# Side-chain changes in a minibinder against a Champsocephalus BEN domain-containing protein

The target was a BEN domain-containing protein from Champsocephalus.

Target sequence: MCNGQTITSLEASVSHLAAGEKDLLEVVKILALKVFSTDELRTHSLTGKKTCKVTPGDPRPALDQARFQQLEQQVRKKCGVSHSTFMGKVQNLQKAMRKKSASE

Starting minibinder sequence: SPGEAKRKLRKLLDKVKSKLSEDDFKEFEKENGDALAYVEILLNGDADEDDYKSAYKVLQIFYEEFLAKKNQ

Folding the sequences together gives this model.
Amino acid sequence: MCNGQTITSLEASVSHLAAGEKDLLEVVKILALKVFSTDELRTHSLTGKKTCKVTPGDPRPALDQARFQQLEQQVRKKCGVSHSTFMGKVQNLQKAMRKKSASE
Amino acid sequence: SPGEAKRKLRKLLDKVKSKLSEDDFKEFEKENGDALAYVEILLNGDADEDDYKSAYKVLQIFYEEFLAKKNQ
């Protein structure tokens, strides 16, 4: 049950949250954690674009792009935010997850 | 304050654990394991106030969804 989400299921998960930016963080977190596992979010890049940091010996694969586009569509439909605002929120979520695992 | 928001998040997690039976919490954990893992990451580190507040609301929503399903 954890590995697949329908558009209807995703819309239902945030249907009671405010549209616009008021509940943006909640919408992003709820939907990202329903679409992707915590492990996927920690270990993958969002789009596979080159970054200034490259993990030696094991480059990060991109998240499944079909699911990622679905996530973006639902967040932006609900919250009315730009692509760059959406990307920034997901990147901050990834950073929070990675920072804890790297805090040794 | 981040510290107050963190304490509220921990209190909600503790409430979820205490209000559910062992079997129900295992089921909750099975269904919402990624959300619980994220909450634990935040509680074991330092995050800003908004991260703790949003995680609180997220956990509350998942808990309420679980209760609604169990009460059917």
């Amino acid at each position: 049950m954890c590995n697949g989400q329908t558009i209807t299921s995703l819309e239902a998960s945030v249907s009671h949250l405010a549209a616009g930016e008021k509940d943006l963080l909640e919408v992003v977190k709820i939907l990202a954690l329903k679409v992707f596992s915590t492990d996927e979010l920690r270990t993958h890049s969002l789009t596979g674009k080159k970054t200034c940091k490259v993990t030696p010996g094991d480059p990060r694969p991109a998240l499944d792009q079909a699911r990622f586009q679905q996530l973006e569509q639902q967040v932006r439909k609900k919250c009315g935010v730009s692509h760059s605002t959406f990307m920034g929120k997901v990147q901050n979520l990834q950073k929070a997850m990675r920072k804890k695992s790297a805090s040794e | 304050s981040p510290g107050e928001a963190k304490r509220k998040l921990r209190k909600l997690l503790d409430k979820v654990k205490s209000k559910l039976s062992e079997d129900d919490f295992k089921e909750f954990e099975k269904e919402n394991g990624d959300a619980l893992a994220y909450v634990e990451i935040l509680l074991n580190g330092d995050a800003d106030e908004d991260d703790y507040k949003s995680a609180y609301k997220v956990l509350q929503i998942f808990y309420e969804e679980f209760l609604a399903k169990k009460n059917q």

All structures and outcomes described here were predicted by computation, and none was measured.

1. Changing the binder's aspartate 34 to glycine, isoleucine 41 to lysine and lysine 53 to glutamate gave a far poorer predicted binder than the starting design. No reliable binding arrangement emerged. In binder helix 2, Asp34 had hydrogen-bonded to target Thr38, and Ile41 had rested against target Lys100. Glycine has no side chain to form such bonds, and the new lysine may have been repelled by its target neighbour.

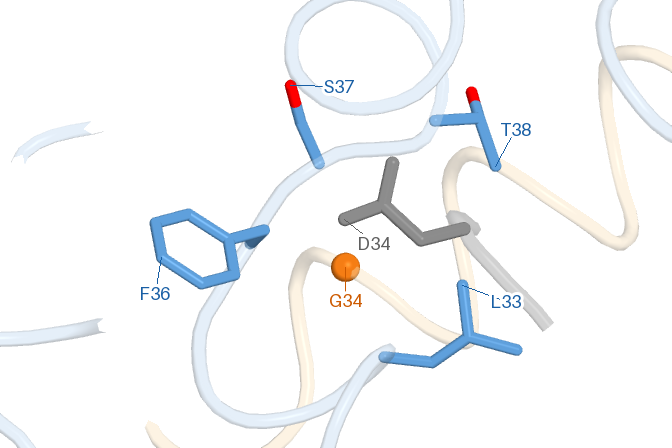
Aspartate 34 to glycine near target Leu33, Phe36, Ser37 and Thr38, with the old side chain gray, the new residue orange and target residues blue. Dashes in these pictures mark polar contacts in a single prediction; a bond that most other predictions lack is treated as absent in the text.

2. With glutamate 31 changed to aspartate, aspartate 51 to leucine and isoleucine 61 to valine, the modelled interaction became much weaker and the binder's placement uncertain. In helix 3, Asp51 had formed a salt bridge with target Lys29, which leucine cannot do. Ile61 had packed against target His16, Leu17 and Ile30, while Glu31 had no steady contact.

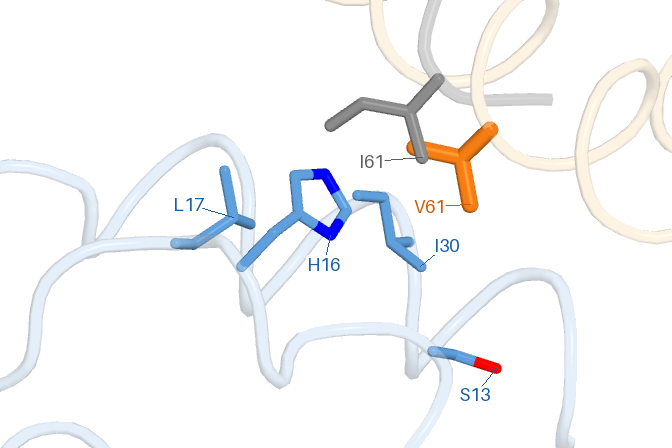
Isoleucine 61 to valine beside target Ser13, His16, Leu17 and Ile30.

3. The mutant combining glycine 45 to lysine, aspartate 50 to asparagine and lysine 57 to methionine was a much poorer predicted binder. It could not be positioned reliably. Gly45 and Asp50 had only grazed the target, whereas Lys57 had paired with target Asp23 and lain against Glu26. Losing a positive charge beside these acidic residues may have contributed.

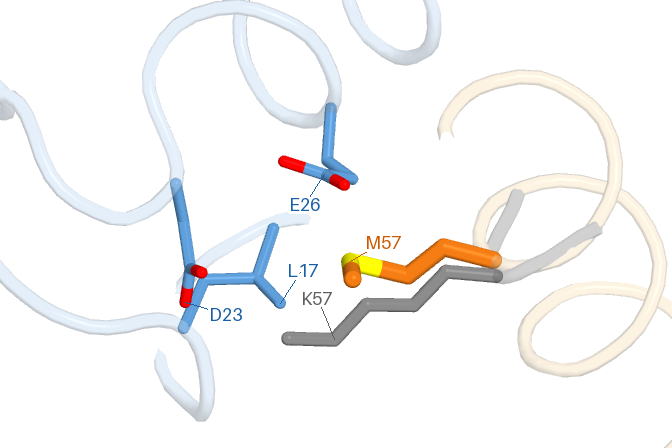
Lysine 57 to methionine, overlaid on the earlier design's pose, with target Leu17, Asp23 and Glu26.

4. Isoleucine 41 to valine, lysine 53 to arginine and valine 58 to phenylalanine greatly weakened the modelled interaction. No dependable complex was obtained. Val58 of helix 3 had sat against target Lys29 and Ile30, where an aromatic ring may have been too bulky. The other changes were chemically milder but were not tested separately.

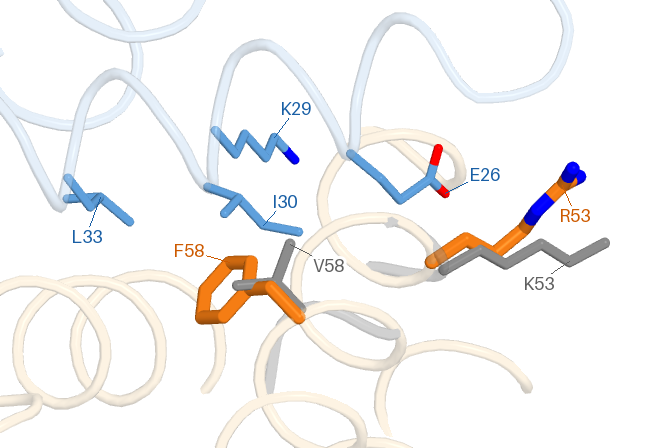
Valine 58 to phenylalanine and lysine 53 to arginine, overlaid on the earlier pose, with target Glu26, Lys29, Ile30 and Leu33.

5. Alanine 37 to glutamate and alanine 47 to glutamine produced a better predicted binder, which replaced the starting design as the current lead. In helix 2, Ala37 had scarcely reached target Thr38, but the longer glutamate packed against it and formed a hydrogen bond. Gln47, in the following loop, brushed target Ala96 and Lys99. The new bond offered the likelier explanation, although the changes came together.

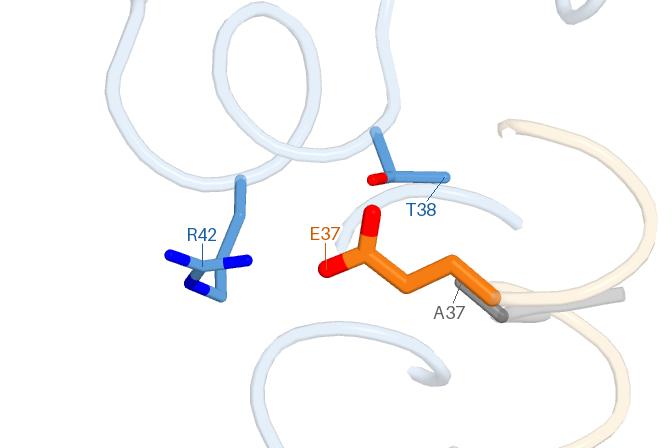
Alanine 37 to glutamate beside target Thr38 and Arg42.

6. Changing glutamate 37 to aspartate and serine 54 to aspartate made the modelled interaction far weaker than that of the current lead. The binder's position was unresolved. Ser54 of helix 3 had fitted against target Leu25, Glu26 and Lys29, hydrogen-bonding to the lysine. An acid there may have been repelled by Glu26, and the shorter Asp37 may have fallen short of target Thr38.

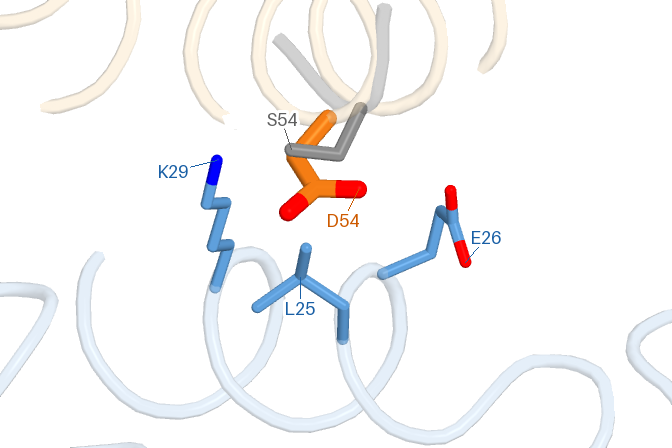
Serine 54 to aspartate, overlaid on the earlier pose, with target Leu25, Glu26 and Lys29.

7. A far poorer predicted binder resulted from isoleucine 41 to aspartate, glutamine 47 to phenylalanine and serine 54 to glutamate. No trustworthy arrangement was found. Position 54 again carried an acid in a site bordered by target Glu26, and a charge replaced the hydrophobic side chain that had rested on target Met97 and Lys100. Either could have been costly.

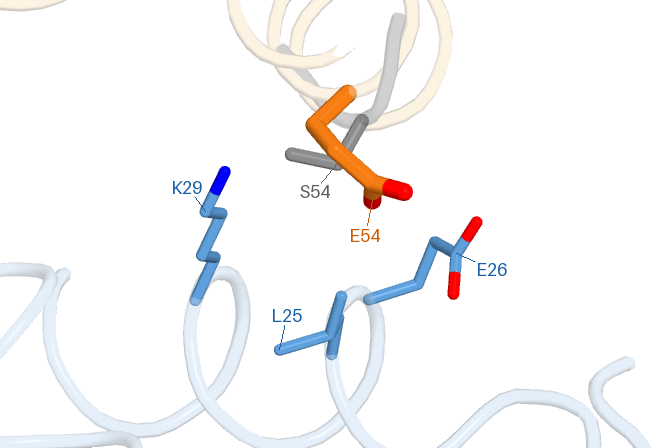
Serine 54 to glutamate beside target Leu25, Glu26 and Lys29.

8. When tyrosine 38 was changed to threonine, lysine 57 to histidine and isoleucine 61 to tryptophan, the modelled interaction weakened sharply and no clear binding mode remained. Tyr38 of helix 2 had hydrogen-bonded to target Lys29 and covered Leu33, Leu93 and Met97, a hydrophobic patch that threonine was probably too small to span. Lys57 had paired with target Glu26, and tryptophan may have crowded the site around target Ile30.

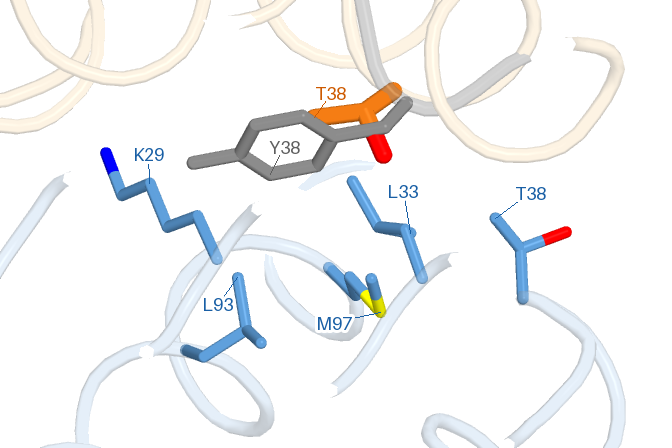
Tyrosine 38 to threonine, overlaid on the earlier pose, with target Lys29, Leu33, Thr38, Leu93 and Met97.

9. Aspartate 34 to asparagine, aspartate 51 to glutamate and isoleucine 61 to valine strengthened the modelled interaction, and this mutant became the current lead. Asn34 exchanged the contact with target Thr38 for hydrogen bonds to the backbone of target Leu33 and Phe36. Unlike aspartate, an amide can donate to backbone carbonyls. Glu51 kept the salt bridge with target Lys29 and also reached Ala96, while Val61 retained packing only on target Ile30. Its presence here suggested that valine alone did not explain mutant 2.

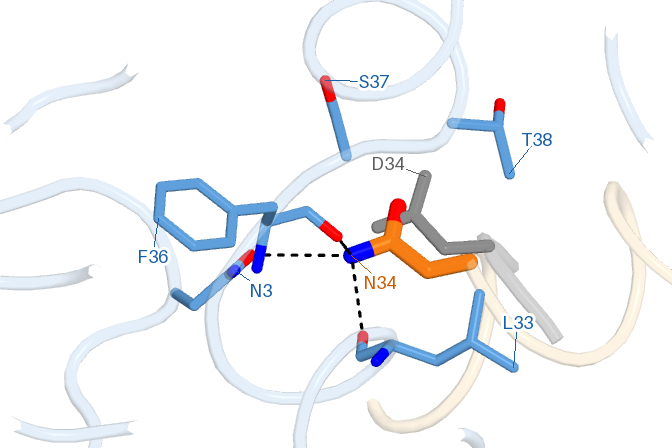
Aspartate 34 to asparagine near target Leu33, Phe36, Ser37 and Thr38.

10. The mutant carrying glutamate 51 to methionine and glutamate 65 to histidine was a much poorer predicted binder. Both helix 3 positions lost salt bridges, Glu51 with target Lys29 and Glu65 with target Lys34, and the hydrogen bond to target Ser13 also disappeared. The replacements made only glancing contact, so the lost polar pairings were a plausible cause.

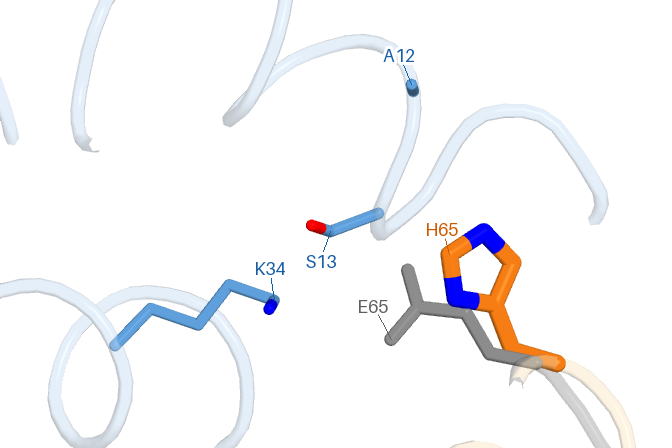
Glutamate 65 to histidine near target Ala12, Ser13 and Lys34.

11. The modelled interaction grew weaker with aspartate 48 changed to glutamate and alanine 55 to glycine. Asp48 in the loop had formed a salt bridge with target Lys99, whereas glutamate found no steady partner. Binder Gln47 also lost a hydrogen bond to the backbone of target Ala96. Position 55 remained marginal to the interface, although glycine may have loosened helix 3.

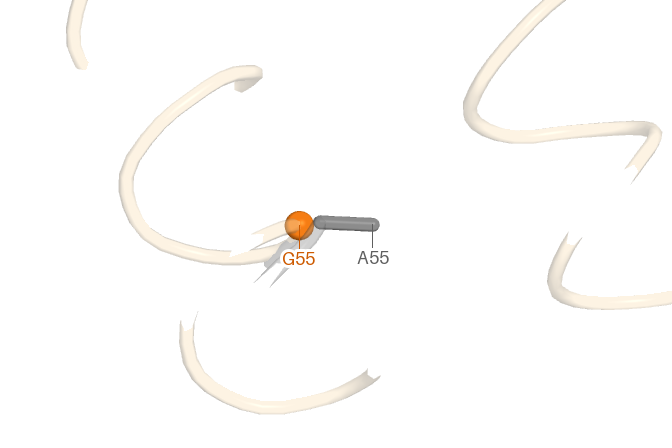
Alanine 55 to glycine, with no target residue near enough to be drawn.

12. Glycine 45 to lysine and glutamate 51 to aspartate yielded a poorer predicted binder. Lys45 in the loop gained hydrogen bonds to the backbone of target Met97 and Lys99. Asp51 still paired with target Lys29, but both it and binder Gln47 lost their hold on target Ala96. The new loop contacts apparently did not compensate.

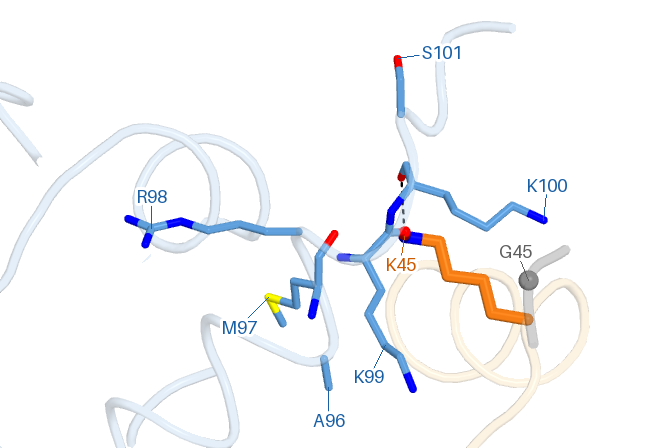
Glycine 45 to lysine beside target residues Ala96 through Ser101.

13. Changing isoleucine 41 to valine, valine 61 to leucine and glutamate 65 to lysine left the modelled interaction far weaker. Val41 kept target Met97 but lost Thr38, while Leu61 added target His16 to its contact with Ile30. Lys65 engaged neither target Ser13 nor Lys34. A positive charge facing that lysine may have done the most harm.

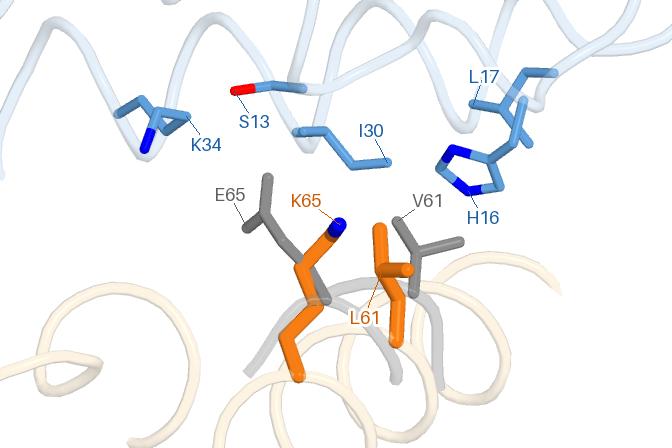
Valine 61 to leucine and glutamate 65 to lysine near target Ser13, His16, Leu17, Ile30 and Lys34.

14. Glutamate 51 to lysine with valine 61 to isoleucine gave a far poorer predicted binder. Lys51 still touched target Ala96, but the salt bridge with target Lys29 was gone. Isoleucine packed on target Ile30 as valine had, which pointed to the charge reversal as the more probable cause.

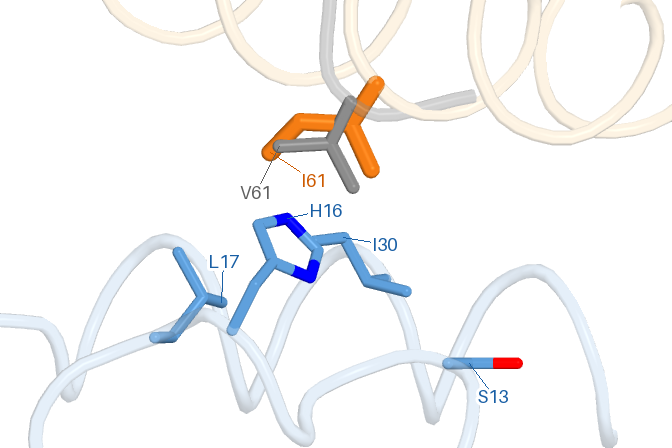
Valine 61 to isoleucine beside target Ser13, His16, Leu17 and Ile30.

15. After asparagine 34 was changed to tyrosine and alanine 55 to arginine, the modelled interaction was much weaker. The binder could not be placed with confidence. Asn34 had lain close against the backbone of target Leu33 and Phe36, where a ring may not have fitted. Arginine also introduced bulk and positive charge near target Lys29.

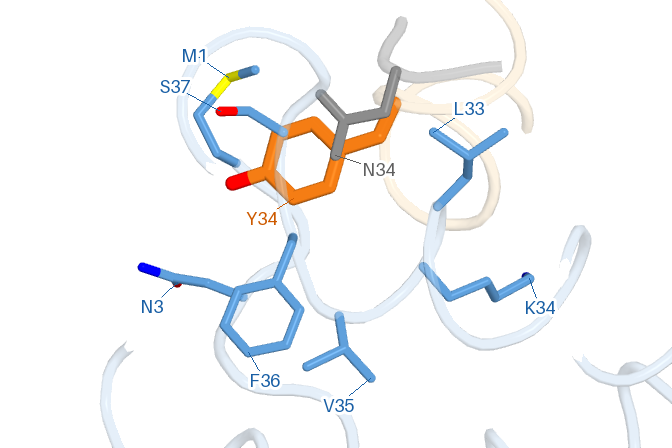
Asparagine 34 to tyrosine near target Met1, Asn3 and Leu33 through Ser37.

16. The combination of alanine 35 to arginine and phenylalanine 62 to glutamine was a far poorer predicted binder, with no well-defined complex. Phe62 of helix 3 had packed on target Ile30 and Lys34, a surface that polar glutamine probably suited less well. Ala35 had only skimmed target Leu33, and there may have been little room for arginine.

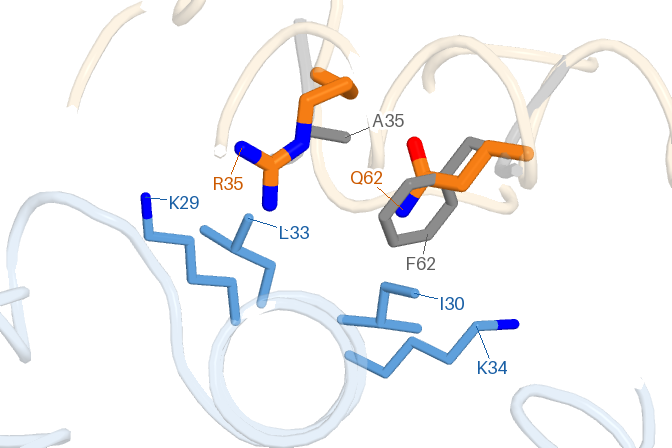
Phenylalanine 62 to glutamine and alanine 35 to arginine, overlaid on the earlier pose, with target Lys29, Ile30, Leu33 and Lys34.

17. Lysine 8 to arginine, phenylalanine 62 to leucine and glutamate 65 to glutamine made the modelled interaction stronger, and all were carried into the current lead. Leu62 preserved hydrophobic packing on target Ile30. Gln65 gave up the salt bridge with target Lys34 but packed on Ser13 and hydrogen-bonded to its backbone. Target Lys34 instead bonded to binder Asn32 and the backbone of binder Glu31, perhaps given room by the smaller leucine. Position 8, in helix 1, made no steady contact before or after.

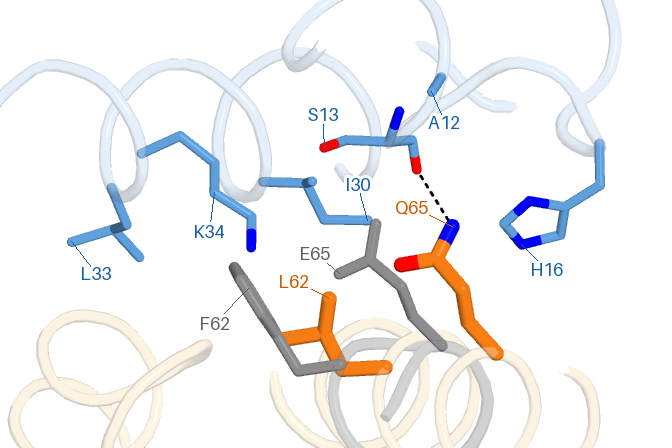
Glutamate 65 to glutamine and phenylalanine 62 to leucine near target Ser13, His16, Ile30 and Lys34.

18. Aspartate 48 to serine and lysine 69 to arginine left the modelled interaction essentially unchanged, and neither was retained. In the current lead, Asp48 only grazed target Lys99, so serine had little to lose. Position 69 had no steady partner with either side chain.

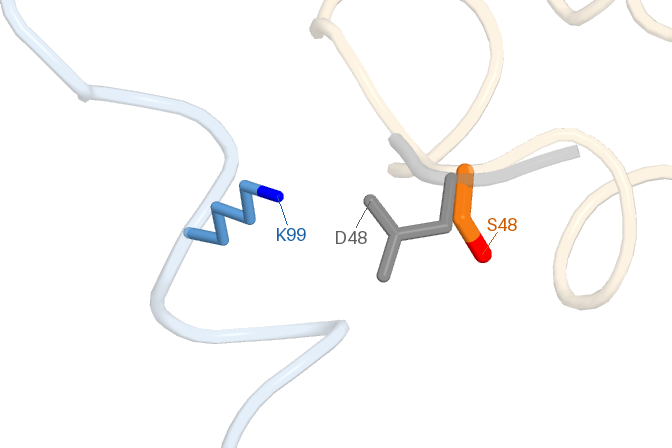
Aspartate 48 to serine near target Lys99.

19. Changing serine 54 to proline, lysine 57 to methionine and leucine 62 to glutamate produced a much poorer predicted binder. Pro54 packed on target Leu25 and Lys29 but lost serine's hydrogen bonds to Glu26 and Lys29, and may have distorted helix 3. Met57 still lay against target Glu26, while charged Glu62 largely lost the packing on target Ile30.

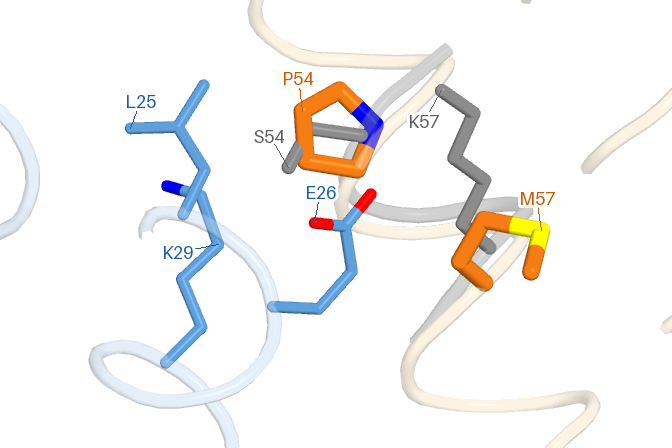
Serine 54 to proline and lysine 57 to methionine beside target Leu25, Glu26 and Lys29.

The best design was mutant 17, which accumulated the changes of mutants 5, 9 and 17. It was a far better predicted binder than the starting design, and its interface was modelled with confidence.

Final sequence: SPGEAKRRLRKLLDKVKSKLSEDDFKEFEKENGNALEYVEILLNGDQDEDEYKSAYKVLQVLYEQFLAKKNQ

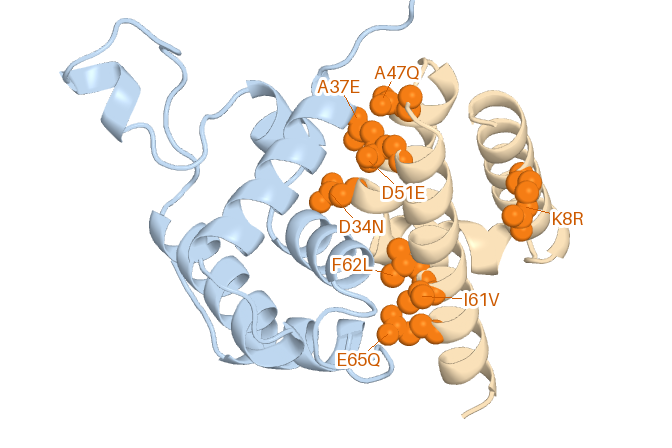
The final complex, with the target pale blue, the binder pale orange and side chains that differ from the start as orange spheres.

Because changes were always combined, the preferences at individual positions remained inferences. The predictions favored a binder that surrounded target Lys29 with an acid at position 51, preferably glutamate, a small hydroxyl side chain at 54 and tyrosine at 38, whose ring also covered target Leu33, Leu93 and Met97. Target Ile30 was best met by modest hydrophobic side chains (binder Val58, Val61 and Leu62), with binder Ile41 on target Met97 and binder Lys57 beside target Glu26. Around this core, the favored designs used amides to engage the target backbone: Asn34 at Leu33 and Phe36, Gln47 at Ala96, and Gln65 at Ser13. Binder Glu37 added a hydrogen bond to target Thr38.

The predictions argued against losing the acid at binder position 51, placing an acid or proline at 54, shrinking Tyr38, or adding positive charge near target Lys29 or Lys34. Mutants with large rings at binder positions 34, 58 or 61, or with polar or charged residues at 41 or 62, also fared poorly.